The target is hydrogenase maturation protease.

Target sequence: MANALIICIGNVARGDDGVAHAVGSRLSATTMDGVVVLSAVDLDVAMAFDVAHADLFVVVDAQRRTEPPVVIEPIPIGSSGRATGHGMDAPTLLALASSLYDRAPSRALIVSVAAPVMGHGVGLSPVAEAACEEATSVVIDVIAAEPHA

Starting minibinder sequence: MEELTEEEEEEERARRFVRDTEKVIDLLVVQFLNSGQPIEEAKRSTLASLERFQDFNHRREIPSIREGRYQRLKRYFLEKAARRFDEAVAAR

Predicted starting complex, target first:
Amino acid sequence: MANALIICIGNVARGDDGVAHAVGSRLSATTMDGVVVLSAVDLDVAMAFDVAHADLFVVVDAQRRTEPPVVIEPIPIGSSGRATGHGMDAPTLLALASSLYDRAPSRALIVSVAAPVMGHGVGLSPVAEAACEEATSVVIDVIAAEPHA
Amino acid sequence: MEELTEEEEEEERARRFVRDTEKVIDLLVVQFLNSGQPIEEAKRSTLASLERFQDFNHRREIPSIREGRYQRLKRYFLEKAARRFDEAVAAR
């Protein structure tokens, strides 16, 4: 099993913005050797070591939409893109990890999850609940498809 | 290959701490200045993020930099980051 790092980003107090944390909880309940699942509000420079040393790096994040339930895209390669007010974006963290440790994962992906209702309060809409279940399956499939080194 | 003494190992770790911290400071100042937060909140976020990075990397190494030296380096770079943040604000 490849060494995989899954980071689930969002604020559980903001409705469907907690959907990635729900994915993370389901992944953690599944026993998978070599898989580390982290949940956080934002990506952080302290994660750079773990990113650099993973074979597979996946960011799970909410997107304000009703459909599609799940989109998977590669994290762009290169230097920092636009700085944001909410913390570090995934391309910037990946570039920093490479700069500090001279290592990079062989695959780096963003899995975005449908999250149409982002208000105050804990809880997921029915759309986000269904998207969470699909996203969990997608991430498990991505992990299982990773070749052994 | 010659084995490093404990003192030589500590010095190498300290050099890496300095090198890595320098790279991170410039990144964080830019990131949080462009964040859309009020300036005082952006500064606090910059320093908090740097402190988490420093503490996380220090904790990972066994043996670590001696604690007193680590605390002096940590304080030095937090003060440096604060100055660089303020300089970047003034240059806007």
């Amino acid at each position: 099993m490849a060494n995989a790092l899954i980071i689930c980003i969002g604020n559980v107090a903001r409705g469907d913005d907690g959907v990635a944390h729900a994915v993370g909880s389901r992944l953690s309940a599944t026993t998978m050797d070599g898989v580390v699942v982290l949940s956080a509000v934002d990506l952080d420079v302290a994660m750079a070591f773990d990113v650099a040393h993973a074979d597979l790096f996946v960011v799970v994040d909410a997107q304000r939409r009703t459909e599609p339930p799940v989109v998977i895209e590669p994290i762009p390669i290169g230097s920092s893109g636009r700085a944001t007010g909410h913390g570090m974006d995934a391309p910037t963290l990946l570039a920093l990890a490479s700069s500090l440790y001279d290592r990079a994962p062989s695959r780096a992906l963003i899995v975005s999850v449908a999250a149409p209702v982002m208000g105050h309060g804990v809880g997921l809409s029915p759309v986000a609940e269904a998207a969470c279940e699909e996203a969990t399956s997608v991430v498990i499939d991505v992990i299982a498809a990773e070749p052994h080194a | 290959m010659e084995e490093l003494t404990e003192e030589e190992e500590e010095e190498e770790r300290a050099r890496r701490f300095v090198r890595d911290t320098e790279k991170v400071i410039d990144l964080l100042v830019v990131q949080f200045l462009n964040s859309g937060q009020p300036i005082e909140e952006a500064k606090r976020s910059t320093l908090a993020s740097l402190e988490r990075f420093q503490d996380f990397n220090h904790r990972r190494e066994i043996p670590s930099i001696r604690e007193g030296r680590y605390q002096r380096l940590k304080r030095y770079f937090l003060e440096k980051a604060a100055r660089r943040f303020d300089e970047a604000v003034a240059a806007r």

All structures and outcomes described here are computed predictions that no measurement has verified.

## Candidate 1: positions 20 and 57

Following the binder edits Asp20 to Phe and Asn57 to His, predicted binding is essentially unaltered. Asp20, on the binder's first helix, rests against target Leu100, and Phe keeps that contact while also reaching target Tyr101. On the second helix, His57 only grazes Tyr101, as Asn does. The added aromatic contact brings no net benefit in this pairing, so the starting design remains the current lead.

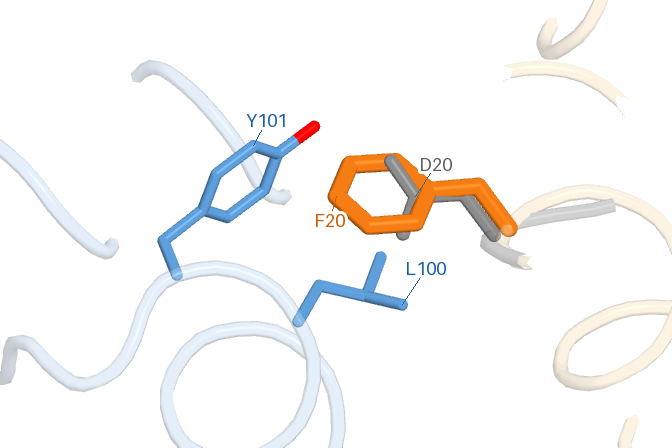
Binder Asp20 to Phe, with the old side chain in gray, the new one in orange, and target Leu100 and Tyr101 in blue. These views use one predicted model apiece and draw its polar contacts as dashes; the text goes by what most predictions agree on, which may be fewer bonds.

## Candidate 2: positions 28 and 53

Leu28 to Asn and Phe53 to Met are predicted to make the design bind the target far worse. In the current lead, both binder residues lie against target Val45, and Phe53 also meets target Leu100. The candidate cannot be placed reliably on the target. A polar amide and a flexible Met may cover this hydrophobic patch poorly, though their effects cannot be separated.

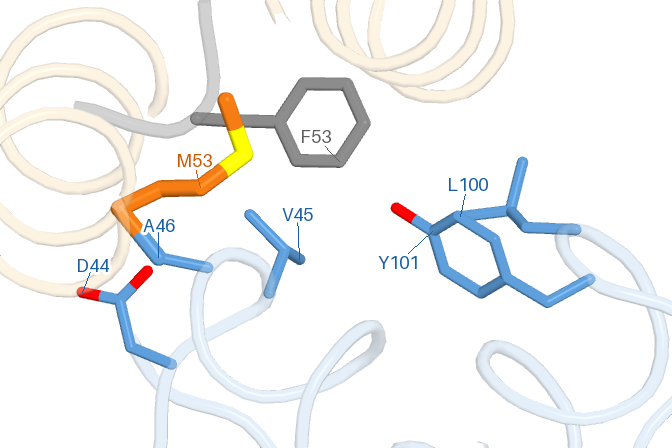
Binder Phe53 to Met, shown with target Asp44, Val45, Ala46, Leu100 and Tyr101.

## Candidate 3: positions 20 and 57

Asp20 to Ser with Asn57 to Tyr weakens predicted binding. Binder Asp20 originally touches target Leu100, and binder Asn57 brushes target Tyr101, but the candidate's placement is too uncertain to assign new contacts. Phe and His are tolerated at the same positions, so the loss seems to depend on these particular replacements.

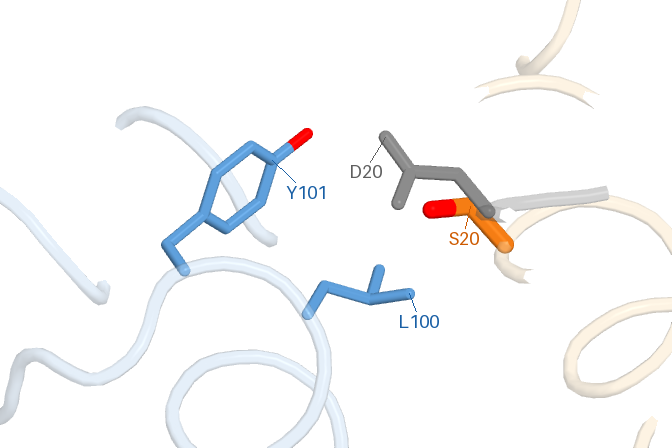
Binder Asp20 to Ser, shown with target Leu100 and Tyr101.

## Candidate 4: positions 23, 27 and 53

With Lys23 to Gly, Leu27 to Val and Phe53 to Arg, the direction of predicted binding is sharply downward. Binder Lys23 normally hydrogen-bonds to target Ser99, while binder Leu27 nestles among target Met88, Thr92 and Leu96. No dependable complex emerges for the candidate. Any of the edits could contribute: Gly removes a side chain and tends to loosen helices, Val has less reach, and Arg brings charge to a site facing target Val45 and Leu100.

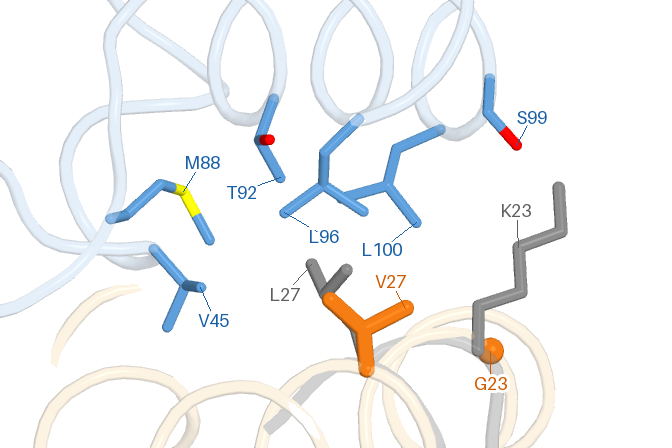
Binder Leu27 to Val and Lys23 to Gly, overlaid on the current lead's pose, with target Met88, Thr92, Leu96 and Ser99.

## Candidate 5: positions 23, 56 and 70

According to the prediction, Lys23 to Ser, Phe56 to Pro and Tyr70 to Phe make the binder much worse at holding the target. Beforehand, Lys23 bonds to target Ser99, Phe56 leans on target Ala46, and Tyr70, on the binder's third helix, makes no lasting target contact. The new arrangement is unresolved. Proline interrupts backbone hydrogen bonding, so damage to the second helix is one plausible cause.

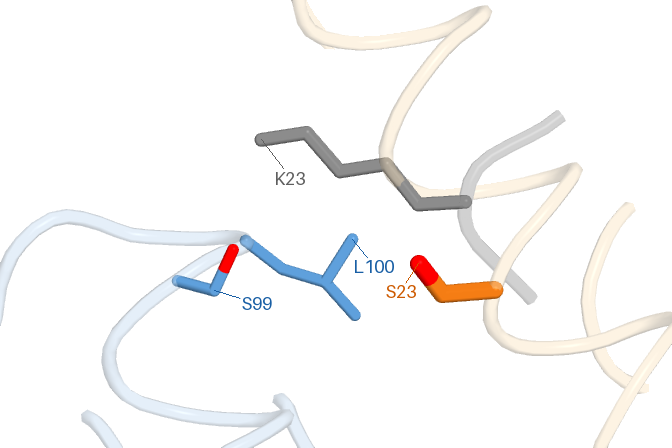
Binder Lys23 to Ser, shown with target Ser99 and Leu100.

## Candidate 6: positions 27 and 31

Given Leu27 to Gln and Gln31 to Arg, binding is expected to be greatly diminished. Both original binder residues touch target Met88, and Leu27 also reaches target Thr92 and Leu96. The candidate finds no trustworthy docked position, perhaps because an amide and a charged group are costly to pull out of water onto this largely nonpolar surface. The starting design is still the current lead.

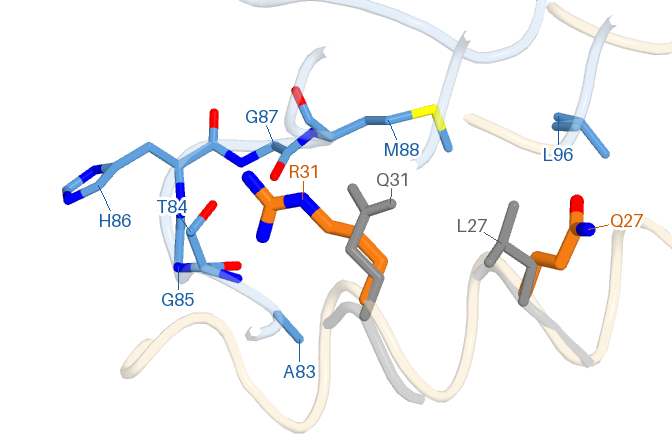
Binder Gln31 to Arg and Leu27 to Gln, overlaid on the current lead's pose, with target Gly87, Met88 and Leu96.

## Candidate 7: positions 56 and 62

Following Phe56 to Ala and Ile62 to Ser, predicted binding is enhanced. Binder Ala56 only skims target Ala46, where Phe makes full contact, and binder Phe53 now reaches Ala46 too. Position 62, in a binder loop, has no consistent contact as either Ile or Ser. Meanwhile, binder Leu27 loses target Met88, and binder Arg60 loses its salt bridge to target Asp50.

Removing the bulky ring may let the second helix settle more comfortably, but the contacts do not clearly explain the gain, and neither edit is tested alone. Both carry forward into the current lead.

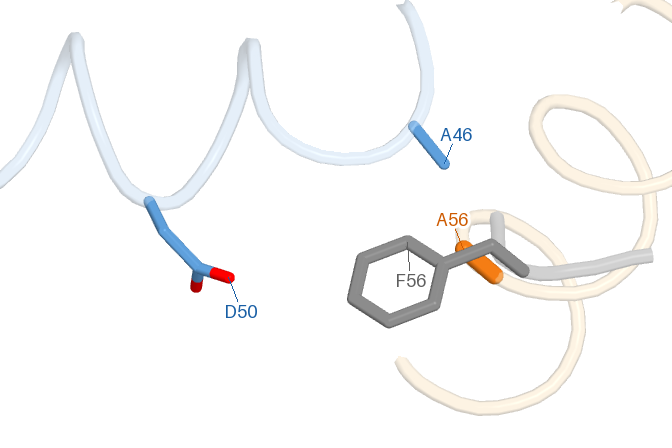
Binder Phe56 to Ala, shown with target Ala46 and Asp50.

## Candidate 8: position 18

Val18 to Arg is predicted to make the design bind the target better. Neither side chain at this first-helix position engages the target steadily. Elsewhere, binder Leu27 regains target Met88, and binder Phe53 gives up target Ala46. The benefit is presumably indirect, perhaps because Arg favors a helix more than the beta-branched Val does. This candidate becomes the current lead.

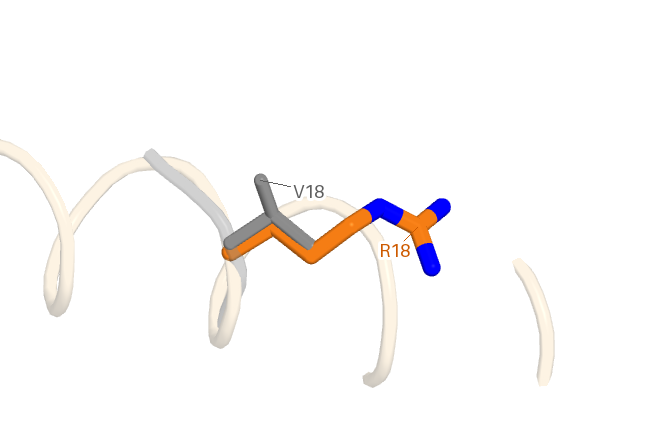
Binder Val18 to Arg, with no target residue near enough to be drawn.

## Candidate 9: position 23

Lys23 to Ile has no appreciable effect on predicted binding. Binder Lys23 hydrogen-bonds to the backbone of target Ser99 and lies along target Leu100, whereas Ile keeps only the Leu100 contact. This suggests that the hydrogen bond is dispensable, or that a more hydrophobic side chain makes up for it. The current lead keeps Lys.

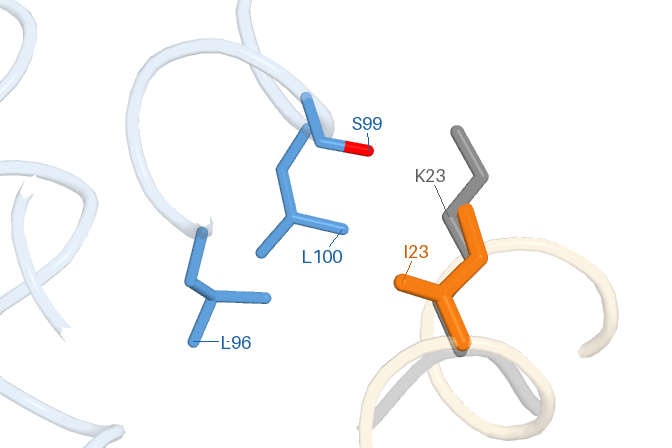
Binder Lys23 to Ile, shown with target Leu96, Ser99 and Leu100.

## Candidate 10: positions 23, 27 and 60

With Lys23 to Asn, Leu27 to Ile and Arg60 to Trp, predicted binding moves steeply downward. Binder Asn23 loses hold of target Ser99 and Leu100, and binder Ile27 keeps target Leu96 but not Met88 or Thr92. Binder Trp60 meets target Phe49, as Arg does, and the binder as a whole shifts. Ile is as hydrophobic as Leu but branches nearer the backbone, so shape may matter at position 27, although the other edits could share the blame.

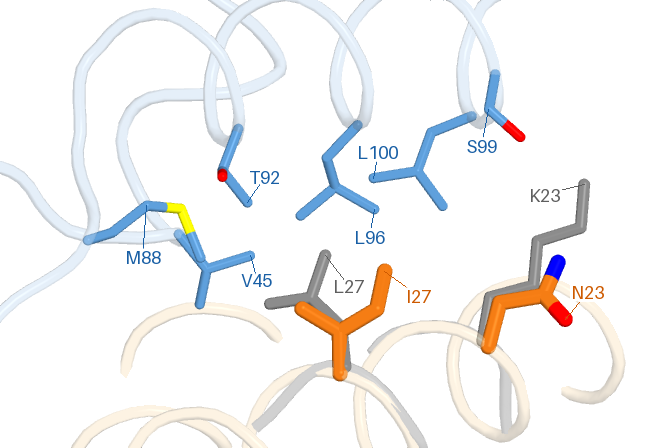
Binder Leu27 to Ile and Lys23 to Asn, shown with target Met88, Thr92, Leu96, Ser99 and Leu100.

## Candidate 11: positions 24, 27 and 57

According to the prediction, Val24 to Leu, Leu27 to Tyr and Asn57 to Trp leave the binder far less able to hold the target. Leu24 retains target Leu96 but loses Val45. Tyr27 loses target Leu96 and merely grazes Met88 and Thr92, while Trp57 gives up the faint contact with target Tyr101.

The losses spread: binder Leu28, Gln31 and Ser49 part from target Val45, Met88 and Asp44, respectively. All three replacements are larger, so together they may wedge the surfaces apart.

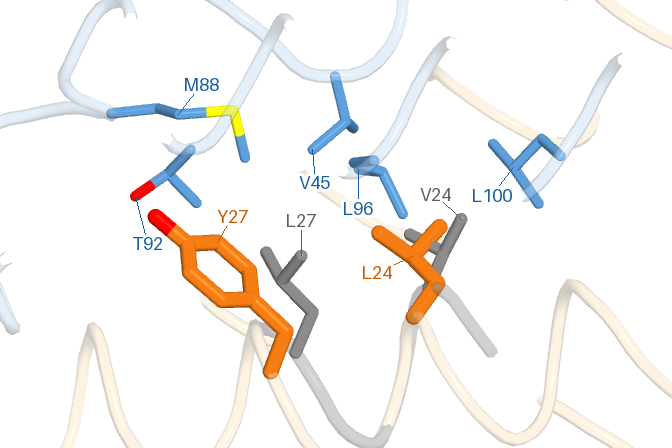
Binder Leu27 to Tyr and Val24 to Leu, shown with target Val45, Met88, Thr92 and Leu96.

## Candidate 12: positions 20, 57 and 60

Given Asp20 to Asn, Asn57 to Glu and Arg60 to His, binding is expected to improve. Binder Asn20 and His60 preserve the contacts with target Leu100 and Phe49, respectively. Binder Glu57 hydrogen-bonds to target Tyr101, which Asn hardly reaches. In addition, binder Ala56 settles onto target Ala46, and binder Glu61 comes to rest against target Phe49 and Tyr101.

Glu is longer than Asn, and its carboxylate suits a tyrosine hydroxyl, which may help seat this end of the second helix. The gain cannot be assigned to one edit, and all three enter the current lead.

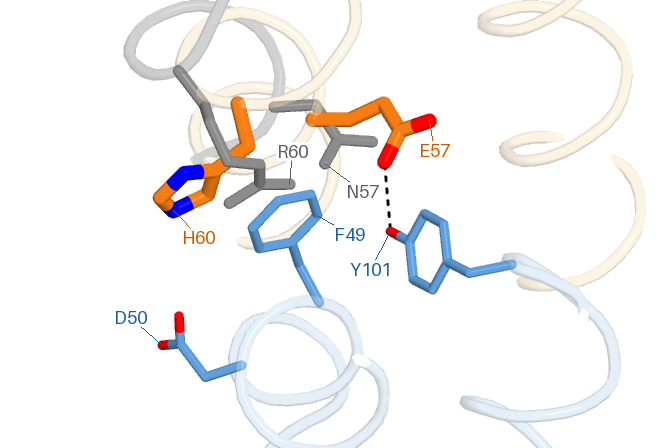
Binder Arg60 to His and Asn57 to Glu, shown with target Phe49, Asp50 and Tyr101.

## Candidate 13: positions 20, 27 and 61

Following Asn20 to Val, Leu27 to Ala and Glu61 to Leu, predicted binding is severely reduced. Binder Val20 still touches target Leu100, but Ala27 reaches only target Leu96, and Leu61 falls away from target Phe49 and Tyr101. Binder Val24 also loses Leu96. Ala is probably too short to span Leu's site, and greater hydrophobicity at position 61 does not preserve Glu's contacts in this combination.

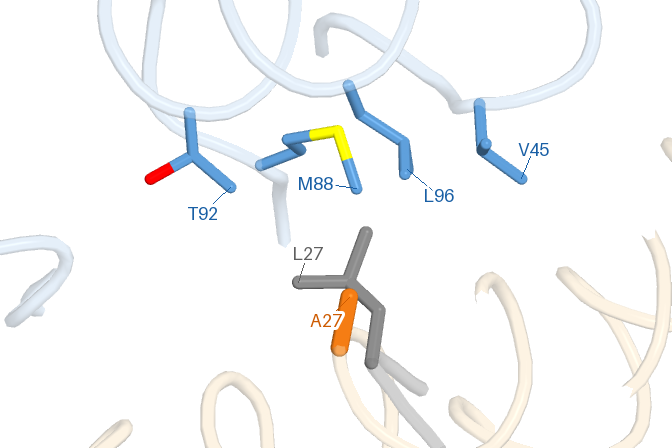
Binder Leu27 to Ala, shown with target Val45, Met88, Thr92 and Leu96.

## Candidate 14: positions 23, 24 and 61

Lys23 to Gln, Val24 to Lys and Glu61 to Leu are predicted to make the design bind much worse. In the current lead, binder Val24 sits among target Val45, Leu96 and Leu100. Binder Lys23 engages target Ser99 and Leu100, and binder Glu61 meets target Phe49 and Tyr101. The candidate has no reliable bound arrangement. Forcing a charged Lys into Val24's hydrophobic site is a likely cause, though Leu61 also appears in the previous setback.

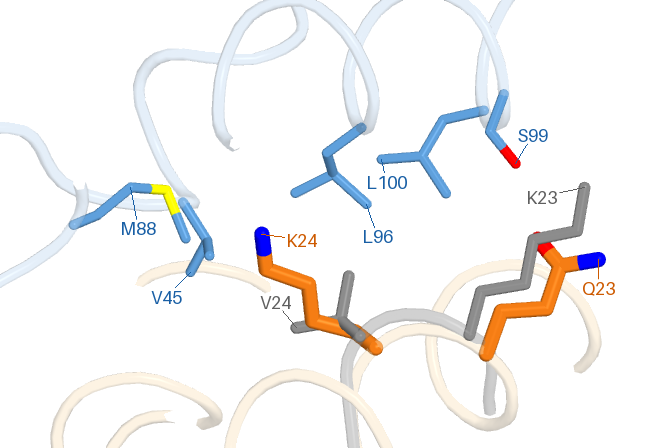
Binder Val24 to Lys and Lys23 to Gln, overlaid on the current lead's pose, with target Val45, Leu96, Ser99 and Leu100.

## Candidate 15: positions 34, 53 and 57

Together, Asn34 to Met, Phe53 to Ile and Glu57 to Ile greatly weaken predicted binding. Binder Asn34 has no persistent contact in the current lead, whereas Phe53 bridges target Val45 and Leu100 and Glu57 bonds to target Tyr101. Where the candidate sits is uncertain. Ile offers neither the ring's broad face nor a side-chain hydrogen bond, so either loss could matter.

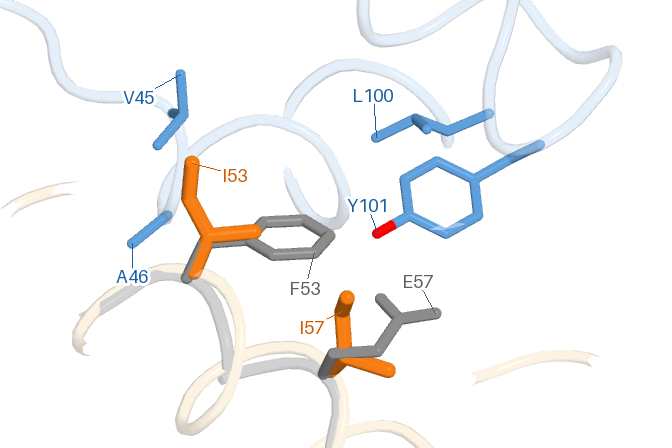
Binder Phe53 to Ile and Glu57 to Ile, overlaid on the current lead's pose, with target Val45, Ala46, Leu100 and Tyr101.

## Candidate 16: positions 56 and 61

With Ala56 to Ile and Glu61 to Arg, predicted binding turns sharply downward. Binder Ile56 touches target Phe49 in place of Ala46, while binder Arg61 loses Phe49 and scarcely meets target Tyr101. Added bulk at 56, reversed charge at 61, or both may upset the fit around these aromatic residues. Neither edit is kept.

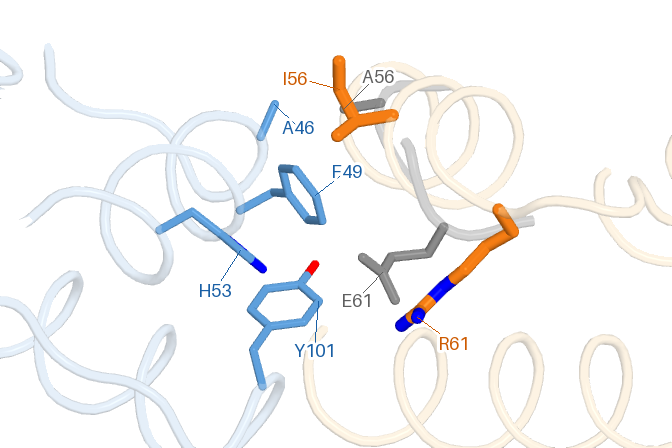
Binder Glu61 to Arg and Ala56 to Ile, shown with target Ala46, Phe49, His53 and Tyr101.

## The resulting design

Candidate 12 is the best overall, with far better predicted binding than the start and a confidently modelled interface. It carries Val18 to Arg, Asp20 to Asn, Phe56 to Ala, Asn57 to Glu, Arg60 to His and Ile62 to Ser.

Final sequence: MEELTEEEEEEERARRFRRNTEKVIDLLVVQFLNSGQPIEEAKRSTLASLERFQDAEHRHESPSIREGRYQRLKRYFLEKAARRFDEAVAAR

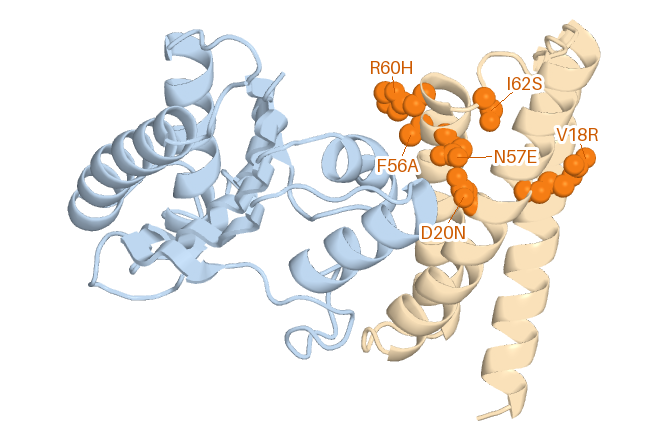
The whole final complex, with the target in pale blue, the binder in pale orange, and side chains that differ from the start as orange spheres.

## What this target wants

The predictions favor a closely fitted hydrophobic center. Binder Val24, Leu28 and Phe53 together cover target Val45, Leu96 and Leu100, and binder Leu27 spans target Met88, Thr92 and Leu96. Every candidate that alters this group fares far worse, although each includes several edits. Leu looks especially well suited to position 27, since Val, Gln, Ile, Tyr and Ala there all accompany large losses.

Around that center, the favored design has polar partners. Binder Ser49 hydrogen-bonds to target Asp44, binder Arg52 forms a salt bridge with the same residue, and binder Gln31 bonds to the backbone of target Gly87. Further along the second helix, the predictions favor a combination of small Ala56 against target Ala46, Glu57 bonding to target Tyr101, and His60 and Glu61 against target Phe49.

Binder positions 20 and 23 appear more flexible, with the tolerated replacements all keeping contact with target Leu100, and Arg is preferred to Val at position 18, outside the interface. The predictions argue against putting charged or polar groups in the hydrophobic center, changing the size or branching of its side chains, placing proline in the second helix, and pairing bulk at position 56 with positive charge at 61.